# Nanobody mutations at a helical site on a tetratricopeptide repeat protein

A glutamate surrounded by leucines stands out on the helical face of the target, a tetratricopeptide repeat protein (possibly a single domain of one) from an unclassified Oleiphilus. Other acidic residues and several aromatic rings complete the site. The binder is a 116-residue nanobody. All structures and binding effects described here come from computation, and none is an experimental measurement.

Target sequence: LESDPSFSLKTFEELHTKYPGTIAISIFLAEAEYSAGKKQDAFERLKQLLEFNPNNYPSALLLAELYDLEKRYAEAENILIKLTRAQEDNPLVWYMLSEIHGQAGNIVGLRQARAQFFILTGRYDQAIEQLQLGIKIAKPNSRLASIMKGQLDRAYDLKENPPF

Starting nanobody: QVQLVESGGGLVQPRGSLRLSCAASGFTFSEYYMSWYRQAPGKEREMVSTITLRGYPKNYSDSVKGRFTISRDNAKNTVYLHMNSLKPEDTAVYYCNALSLIFDPWGQGTQVTVSS

Co-folded model of the target and the binder:
């Protein structure tokens, strides 16, 4: 793909013409467009894909990644927050959200998402540490403070009763 | 057990080139942003470059922009650093790891020495 972006773009444009309803081909086309410098076209394609397929994980993940590359962190955050609802047990989504929160300066959100990543990957002591730090800096009685207190209870329970 | 094995370093003359490799195991490599780091004698370890899940370079430190290229091969669980136009100030031990969520212990690193 990186050896000749114009060749890859032509190939996926032809495939998309032949198979216009195939989401995977549209995603590859968006990647080829981005790599060829046609960034606006890539973003428009991915946004349209998500408009019609709001829970399509590969489209959402790529769009968030491209927003991150373009330093559009608030937009990346919005995509990933929605994705945590559809993919709540997927550690990768929480990892990306924590990284993007950090870039956006949202430290409370960073700690909440990172803790969820640690919970899902069995690193309960690290989750507890993140949650204690996050609760300390969150506004009392805020929604995030309540979520993190719930996460903290779950992390202590999982530490004592690990699922395997 | 997470293992990170860096290789490809050596002694090189100024303006020379090297390609570093980092073989990873013990975790789902394709699910992490990966970074190269370096540590010169008497200095703190610093991030050099980061690459996204799908292989897009995300960051390069200002000191290496335009000279170094990061890439990855998820099928081989390997991240690469192609270094061109090397300078004496690039002399360091080079390490790979995940971005932000650093695996411990680090690999042994690979020494790059650029003669003055």
């Amino acid at each position: 793909l990186e050896s000749d972006p114009s060749f890859s773009l032509k190939t996926f444009e032809e495939l998309h013409t032949k198979y216009p309803g195939t989401i995977a081909i549209s995603i590859f086309l968006a990647e080829a467009e981005y790599s060829a410098g046609k960034k606006q076209d890539a973003f428009e394609r991915l946004k349209q894909l998500l408009e019609f397929n709001p829970n399509n994980y590969p489209s959402a993940l790529l769009l968030a990644e491209l927003y991150d590359l373009e330093k559009r962190y608030a937009e990346a955050e919005n995509i990933l927050i929605k994705l945590t609802r559809a993919q709540e047990d997927n550690p990768l989504v929480w990892y990306m959200l924590s990284e993007i929160h950090g870039q956006a300066g949202n430290i409370v959100g960073l700690r909440q998402a990172r803790a969820q990543f640690f919970i899902l990957t069995g690193r309960y002591d690290q989750a507890i540490e993140q949650l204690q730090l996050g609760i300390k800096i969150a506004k009392p009685n805020s929604r995030l403070a309540s979520i993190m207190k719930g996460q903290l209870d779950r992390a202590y329970d999982l530490k004592e009763n690990p699922p395997f | 057990q997470v293992q990170l094995v860096e290789s490809g370093g050596g002694l090189v003359q100024p303006r020379g080139s090297l390609r570093l490799s980092c073989a990873a195991s013990g975790f789902t490599f394709s699910e992490y942003y990966m970074s190269w780091y370096r540590q010169a004698p008497g200095k703190e370890r610093e991030m050099v470059s980061t690459i996204t899940l799908r292989g897009y370079p995300k960051n390069y430190s200002d000191s290496v922009k335009g000279r170094f290229t990061i890439s990855r091969d998820n099928a081989k669980n390997t991240v690469y650093l192609h270094m061109n136009s090397l300078k004496p100030e690039d002399t360091a031990v080079y390490y790979c790891n995940a971005l932000s969520l650093i695996f411990d212990p680090w690999g042994q690193g690979t020494q790059v020495t650029v003669s003055s």

Residues are numbered sequentially along each chain, not by an antibody scheme. Each variant is made from and compared with the incumbent, the best design so far. Mutations always refer to the binder.

## P57F

The binder's Pro57, in CDR2, only grazes the target's Leu69. Replacing it with phenylalanine is predicted to be severely damaging, and the variant has no reliable binding pose. So slight a contact does not explain the result, although proline's rigid ring may help shape the loop.

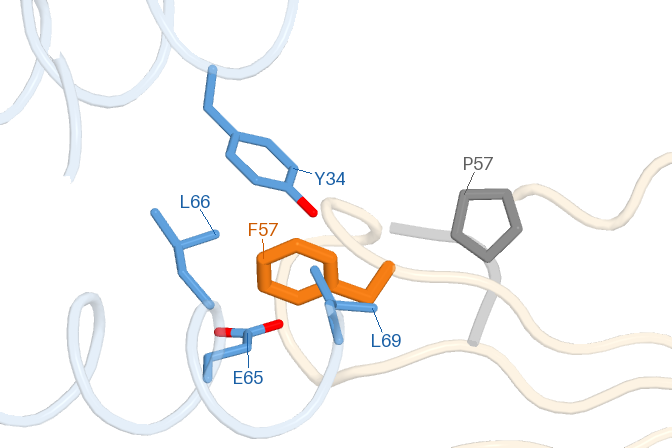
P57F laid onto the earlier design's pose near Tyr34, Glu65, Leu66 and Leu69, with the old side chain gray, the new one orange and target residues blue. Throughout, dashed lines are the polar contacts of just the one model drawn; the text goes by what most predictions agree on, which may be fewer bonds.

## Y56V

Tyr56 of CDR2 hydrogen-bonds to the target's Glu31 and rests against its Tyr34 and Leu69. Valine here is predicted to be damaging. It keeps only the Leu69 contact, and the binder's Thr52, Arg54 and Lys58 also lose interactions. A short, nonpolar side chain probably cannot bridge this part of the site.

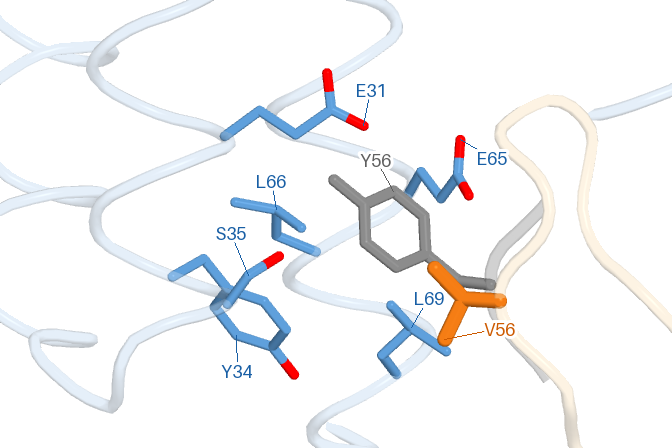
Y56V with target residues Glu31, Tyr34, Ser35 and Leu69.

## R54P and Y56F

The binder's Arg54 forms a salt bridge with the target's Glu31, lies along Leu62 and Glu65, and hydrogen-bonds to Glu65 through its backbone. This variant replaces it with proline and removes the hydroxyl with which Tyr56 can bond to Glu31. The pair is predicted to be severely damaging, leaving the binder's placement uncertain. Proline has neither a charge nor a backbone NH, and phenylalanine cannot donate a hydrogen bond, so either mutation could contribute.

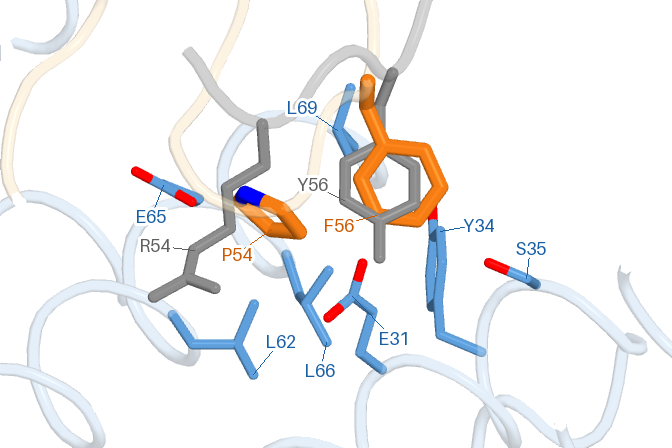
R54P and Y56F with target residues Glu31, Tyr34, Leu62 and Glu65.

## R54N

Here Arg54 alone, the salt-bridge partner of the target's Glu31, becomes asparagine. The mutation is predicted to be highly damaging, and no dependable complex emerges. Asparagine retains a backbone NH, which suggests that arginine's charge and reach matter between these two glutamates.

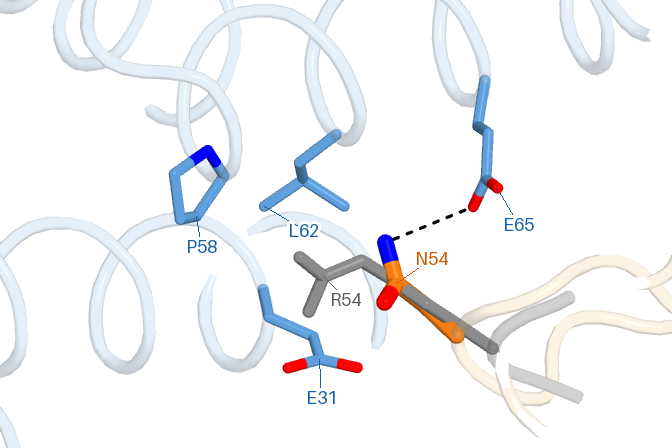
R54N with target residues Glu31, Pro58, Leu62 and Glu65.

## L53H and K58Y

In CDR2, Leu53 touches the target's Leu92 and bonds to Glu65 through its backbone, while Lys58 pairs with Asp68 and contacts Leu69. Histidine and tyrosine together are predicted to be severely damaging, with no convincing pose. A polar ring beside a leucine and the loss of a salt bridge are both plausible costs, and the variant cannot separate them.

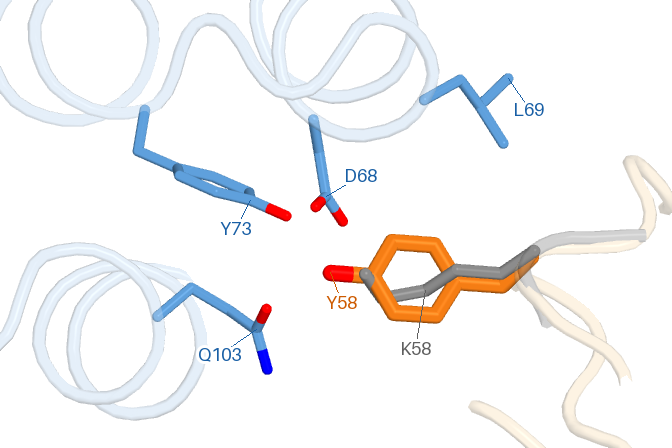
K58Y laid onto the earlier design's pose near target residues Asp68, Leu69, Tyr73 and Gln103.

## E31K

The binder has its own Glu31, in CDR1, which lies against the target's Leu92. Reversing its charge is predicted to be strongly damaging, and the binder no longer docks reliably. The original contact, which involves no salt bridge, does not account for this.

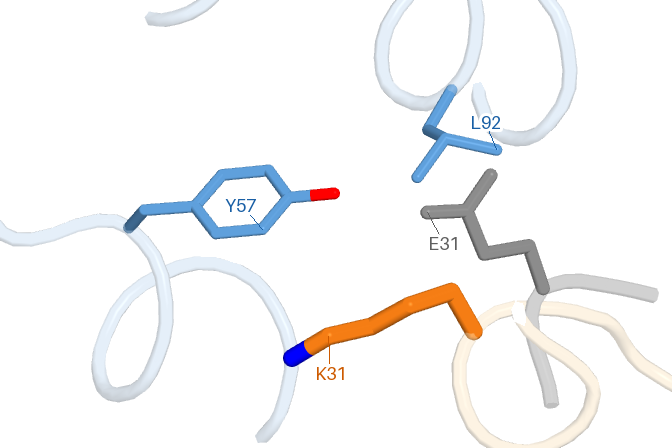
E31K with target residues Tyr57 and Leu92.

## T52N and R54Y

The binder's Thr52 hydrogen-bonds to the target's Glu65 and touches Leu69, and Arg54 engages Glu31, Leu62 and Glu65. Changing them to asparagine and tyrosine is predicted to be severely damaging. The pose becomes uncertain, possibly because two partners of Glu65 change at once and a positive charge disappears.

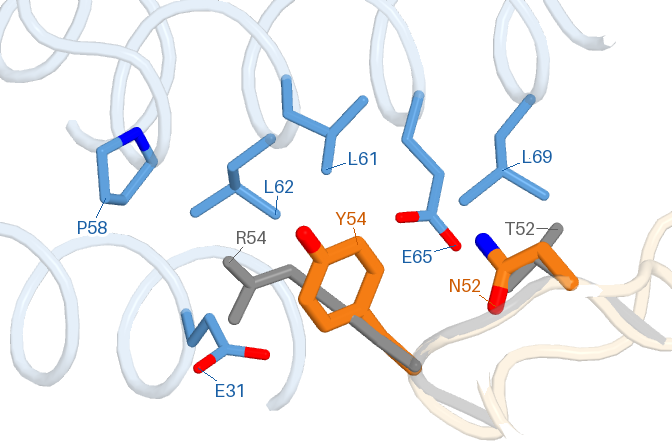
T52N and R54Y laid onto the earlier design's pose near target residues Glu31, Leu62, Glu65 and Leu69.

## T52S

Serine preserves the hydroxyl of Thr52, which contacts the target's Glu65 and Leu69, but drops its methyl group. This mutation is predicted to be highly damaging, yielding no trustworthy pose. The methyl may fill space beside Leu69 or orient the hydroxyl toward Glu65.

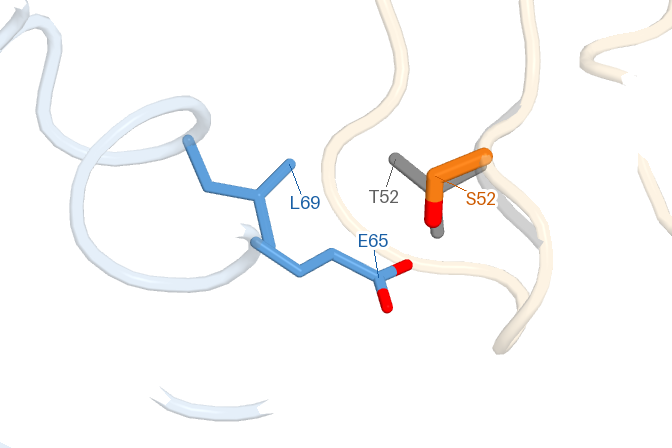
T52S laid onto the earlier design's pose near target residues Glu65 and Leu69.

## Y33D

Tyr33 of CDR1 hydrogen-bonds to the target's Asp68 and leans on its Tyr95. Aspartate is predicted to be severely damaging, and the complex cannot be placed with confidence. Losing the ring and bringing a negative charge toward Glu65 and Asp68 are likely causes.

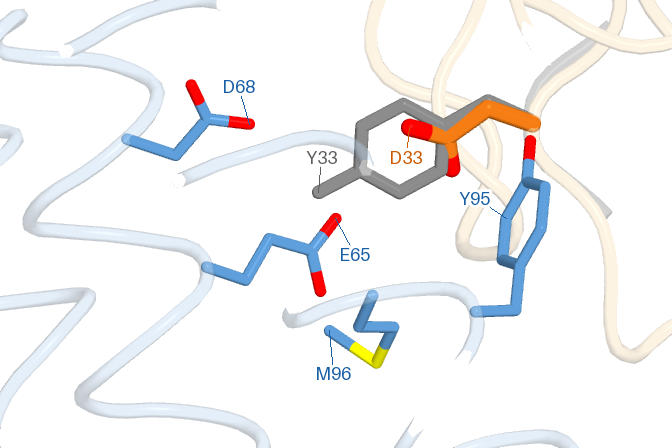
Y33D with target residues Glu65, Asp68, Tyr95 and Met96.

## E31Y

The binder's Glu31, resting on the target's Leu92, now becomes tyrosine. This is predicted to be advantageous, and the variant becomes the incumbent. Tyr31 contacts both Pro91 and Leu92, although the binder's Lys58 and Leu99 lose some packing against Asp68 and Glu99. An uncharged ring probably suits this nonpolar patch better than glutamate or lysine does.

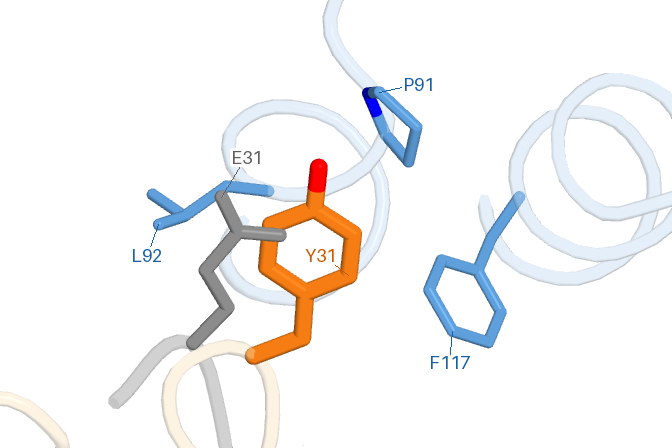
E31Y with target residues Pro91, Leu92 and Phe117.

## Y56H

In the incumbent, Tyr56 bonds to the target's Glu31 and also touches Tyr34, Leu66 and Leu69. Histidine is predicted to be tolerated, with essentially no change, so tyrosine stays. His56 keeps the Glu31 hydrogen bond and the Leu69 contact but gives up Tyr34 and Leu66. Set beside the valine result, this suggests that a ring able to bond to Glu31 matters more than the extra packing.

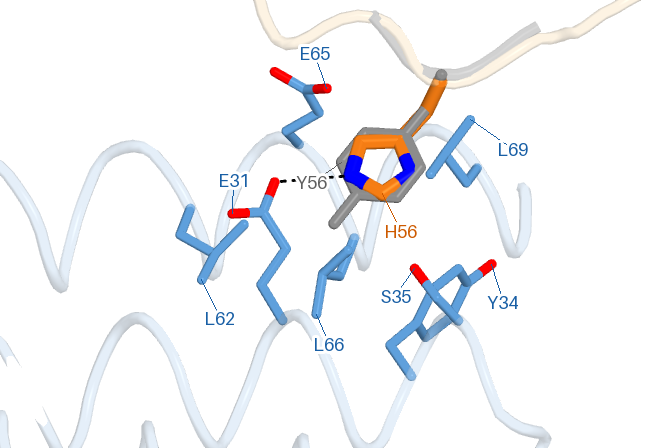
Y56H with target residues Glu31, Tyr34, Leu66 and Leu69.

## T52Y and L53T

The binder's Thr52 bonds to the target's Glu65, and Leu53 now sits against Leu92 and Met96. The double mutation is predicted to be severely damaging and gives no credible pose. Tyrosine may crowd Glu65, while threonine offers less nonpolar surface than leucine; their separate effects are unknown.

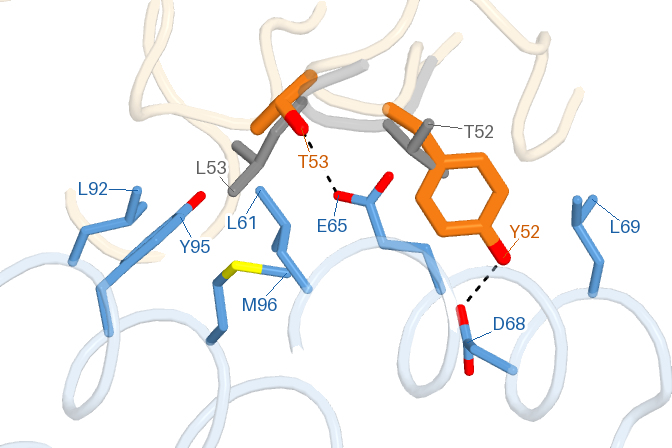
T52Y and L53T with target residues Glu65, Leu69, Leu92 and Met96.

## Y33N and R54N

Asparagine replaces both Tyr33, which engages the target's Asp68 and Tyr95, and Arg54, which engages Glu31, Leu62 and Glu65. The combination is predicted to be highly damaging, with docking again unresolved. R54N had a similar effect alone, so little can be concluded about Y33N.

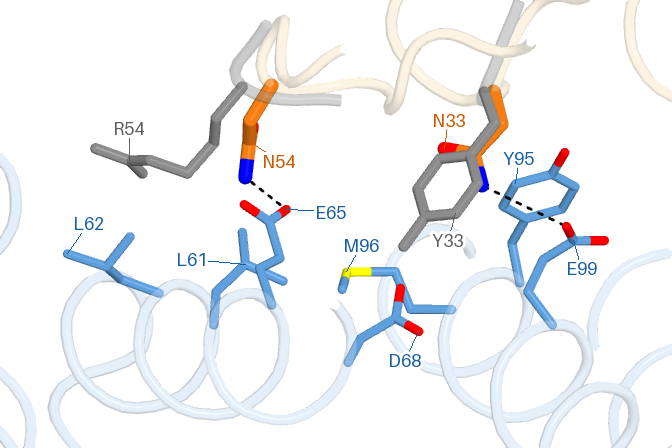
Y33N and R54N with target residues Leu62, Glu65, Asp68 and Tyr95.

## L53Y and Y56P

The binder's Leu53 contacts the target's Leu92 and Met96, and Tyr56 spans Glu31, Tyr34, Leu66 and Leu69. Tyrosine and proline in their places are predicted to be severely damaging. No reliable pose remains, perhaps because tyrosine overfills position 53, or because proline removes the Glu31 bond and constrains the loop.

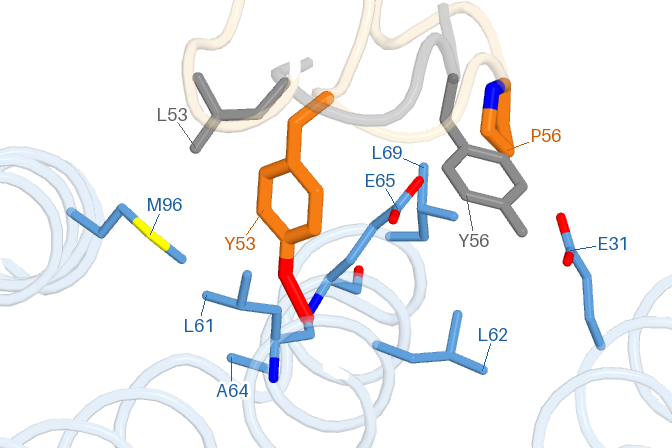
L53Y and Y56P with target residues Glu31, Glu65, Leu69 and Met96.

## L99G

Leu99 of CDR3 makes only marginal contact with the target's Glu99. Removing its side chain is predicted to be advantageous, and the mutation is carried forward. Gly99 merely brushes Tyr95 and Glu99, but CDR1 contacts shift. The binder's Tyr33 trades packing against Tyr95 for Met96 and Glu99, Tyr32 gains Leu92 while losing a hydrogen bond to Arg123, and Tyr31 leaves Pro91. The extra room or flexibility may let the neighbouring loop settle more favorably.

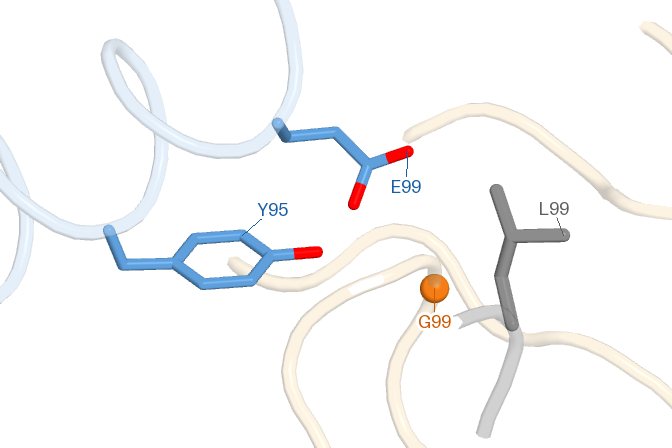
L99G with target residues Tyr95 and Glu99.

## Y32R and Y56V

The binder's Tyr32 lies against the target's Leu92 and Tyr95, while Tyr56 bonds to Glu31 and Ser35 and touches Tyr34 and Leu69. Arginine and valine together are predicted to be strongly damaging. Arg32 retains only Tyr95, and Val56 only Leu69. The binder's Tyr33 gains contact with Gln103, but its backbone bond to Tyr95 is lost, as is that of Leu53 to Glu65. Y56V was unfavorable on its own and probably explains part of the decline.

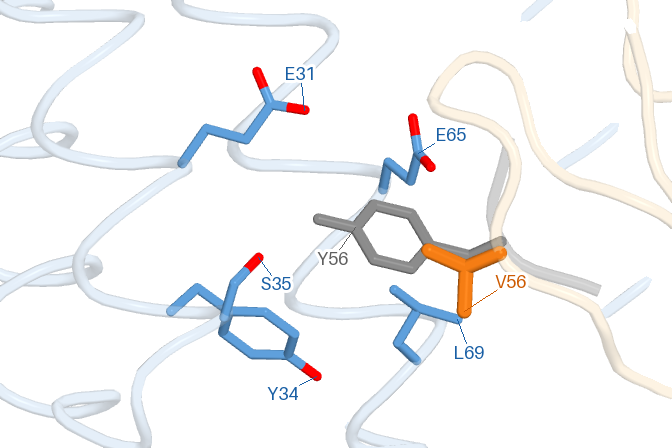
Y56V with target residues Glu31, Tyr34, Ser35 and Leu69.

## Y32S and L101F

Tyr32, against the target's Leu92 and Tyr95, becomes serine, and Leu101 of CDR3, among Tyr95, Arg114, Phe117 and Phe118, becomes phenylalanine. The pair is predicted to be advantageous, and both mutations enter the incumbent.

Ser32 hydrogen-bonds to Tyr95. Phe101 keeps the leucine's partners and adds a backbone bond to Glu99. The binder's Ser100 gains contact with Gly102 and a hydrogen bond to Gln103, which Tyr33 also reaches, while backbone bonds from Tyr33 to Tyr95 and from Ser100 to Arg114 disappear. A ring plausibly fills the aromatic pocket better, but neither mutation can be credited alone.

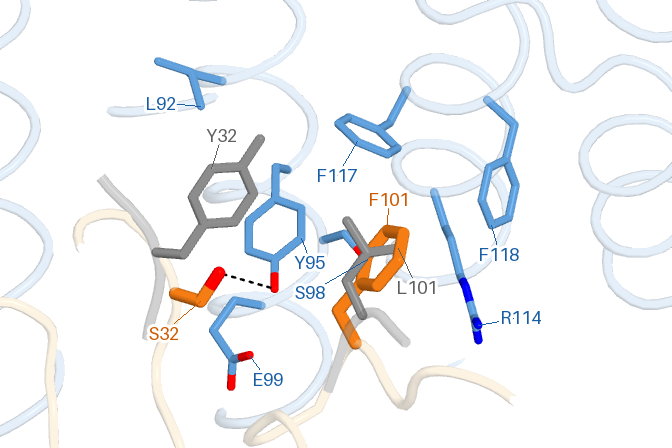
Y32S and L101F with target residues Tyr95, Glu99, Arg114, Phe117 and Phe118.

## F101L and I102D

The binder's Phe101 occupies the aromatic pocket, and Ile102 bonds through its backbone to the target's Arg114. Restoring leucine and introducing aspartate is predicted to be damaging. Asp102 keeps the backbone bond but forms no salt bridge, and Leu101 moves to the target's Ile107 and Leu110. The binder's Leu53 loses its bond to Glu65, and Ser100 its packing against Glu99. Leucine occupied the pocket in earlier designs, so its displacement may owe something to the aspartate.

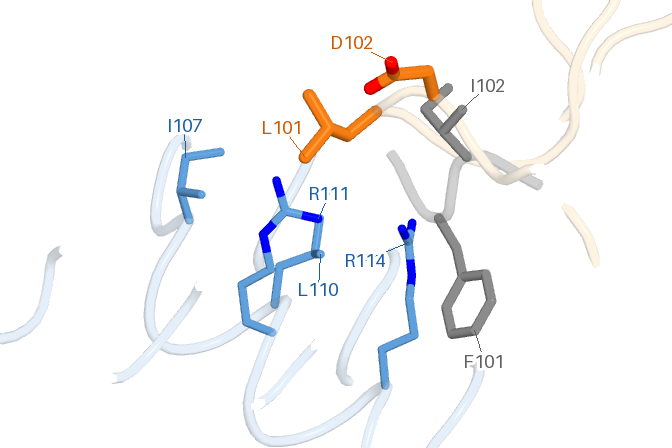
F101L and I102D, with the old binder laid onto the new pose, near target residues Ile107, Leu110, Arg111 and Arg114.

## The final design

The best design carries E31Y, Y32S, L99G and L101F. It is predicted to be far better than the starting nanobody, and its interface is modelled with confidence.

Final nanobody: QVQLVESGGGLVQPRGSLRLSCAASGFTFSYSYMSWYRQAPGKEREMVSTITLRGYPKNYSDSVKGRFTISRDNAKNTVYLHMNSLKPEDTAVYYCNAGSFIFDPWGQGTQVTVSS

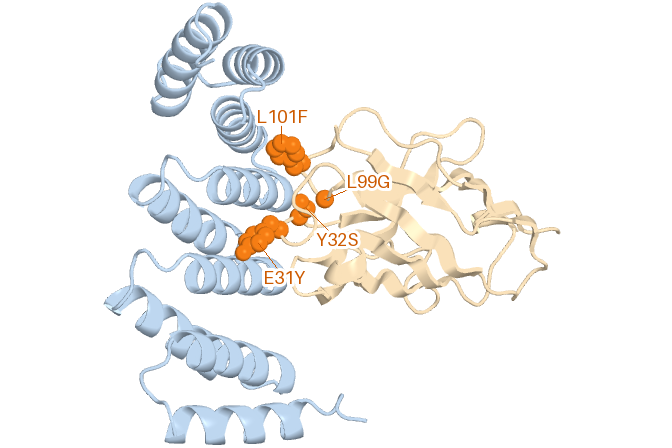
The final complex, with the target pale blue, the binder pale orange and side chains that differ from the start as orange spheres.

## What the target wants from a binder

At the acidic patch, the predictions favor the original CDR2. The binder's Thr52, Leu53 and Arg54 converge on the target's Glu65, while Arg54 and Lys58 form salt bridges with Glu31 and Asp68. Position 52 appears to need threonine's branched hydroxyl side chain, position 54 a long positive one, and position 56 a hydrogen-bonding ring such as tyrosine or histidine. Leu53 and Lys58 were changed only in pairs, so their individual importance is less certain.

Around the target's Leu92 and Tyr95, the predictions favor tyrosine at binder position 31, which finally contacts Tyr57, Leu61 and Leu92, and a retained Tyr33 bonding to Asp68. They also favor glycine at 99 and the combination of a small polar Ser32 with an aromatic Phe101, the latter seated among the target's Tyr95, Arg114, Phe117 and Phe118.

They argue against lysine at binder position 31, aspartate at 33, serine at 52, asparagine at 54, valine at 56 and phenylalanine at 57, and against any pair of mutations that strips CDR2 of its bonds to the target's acidic residues.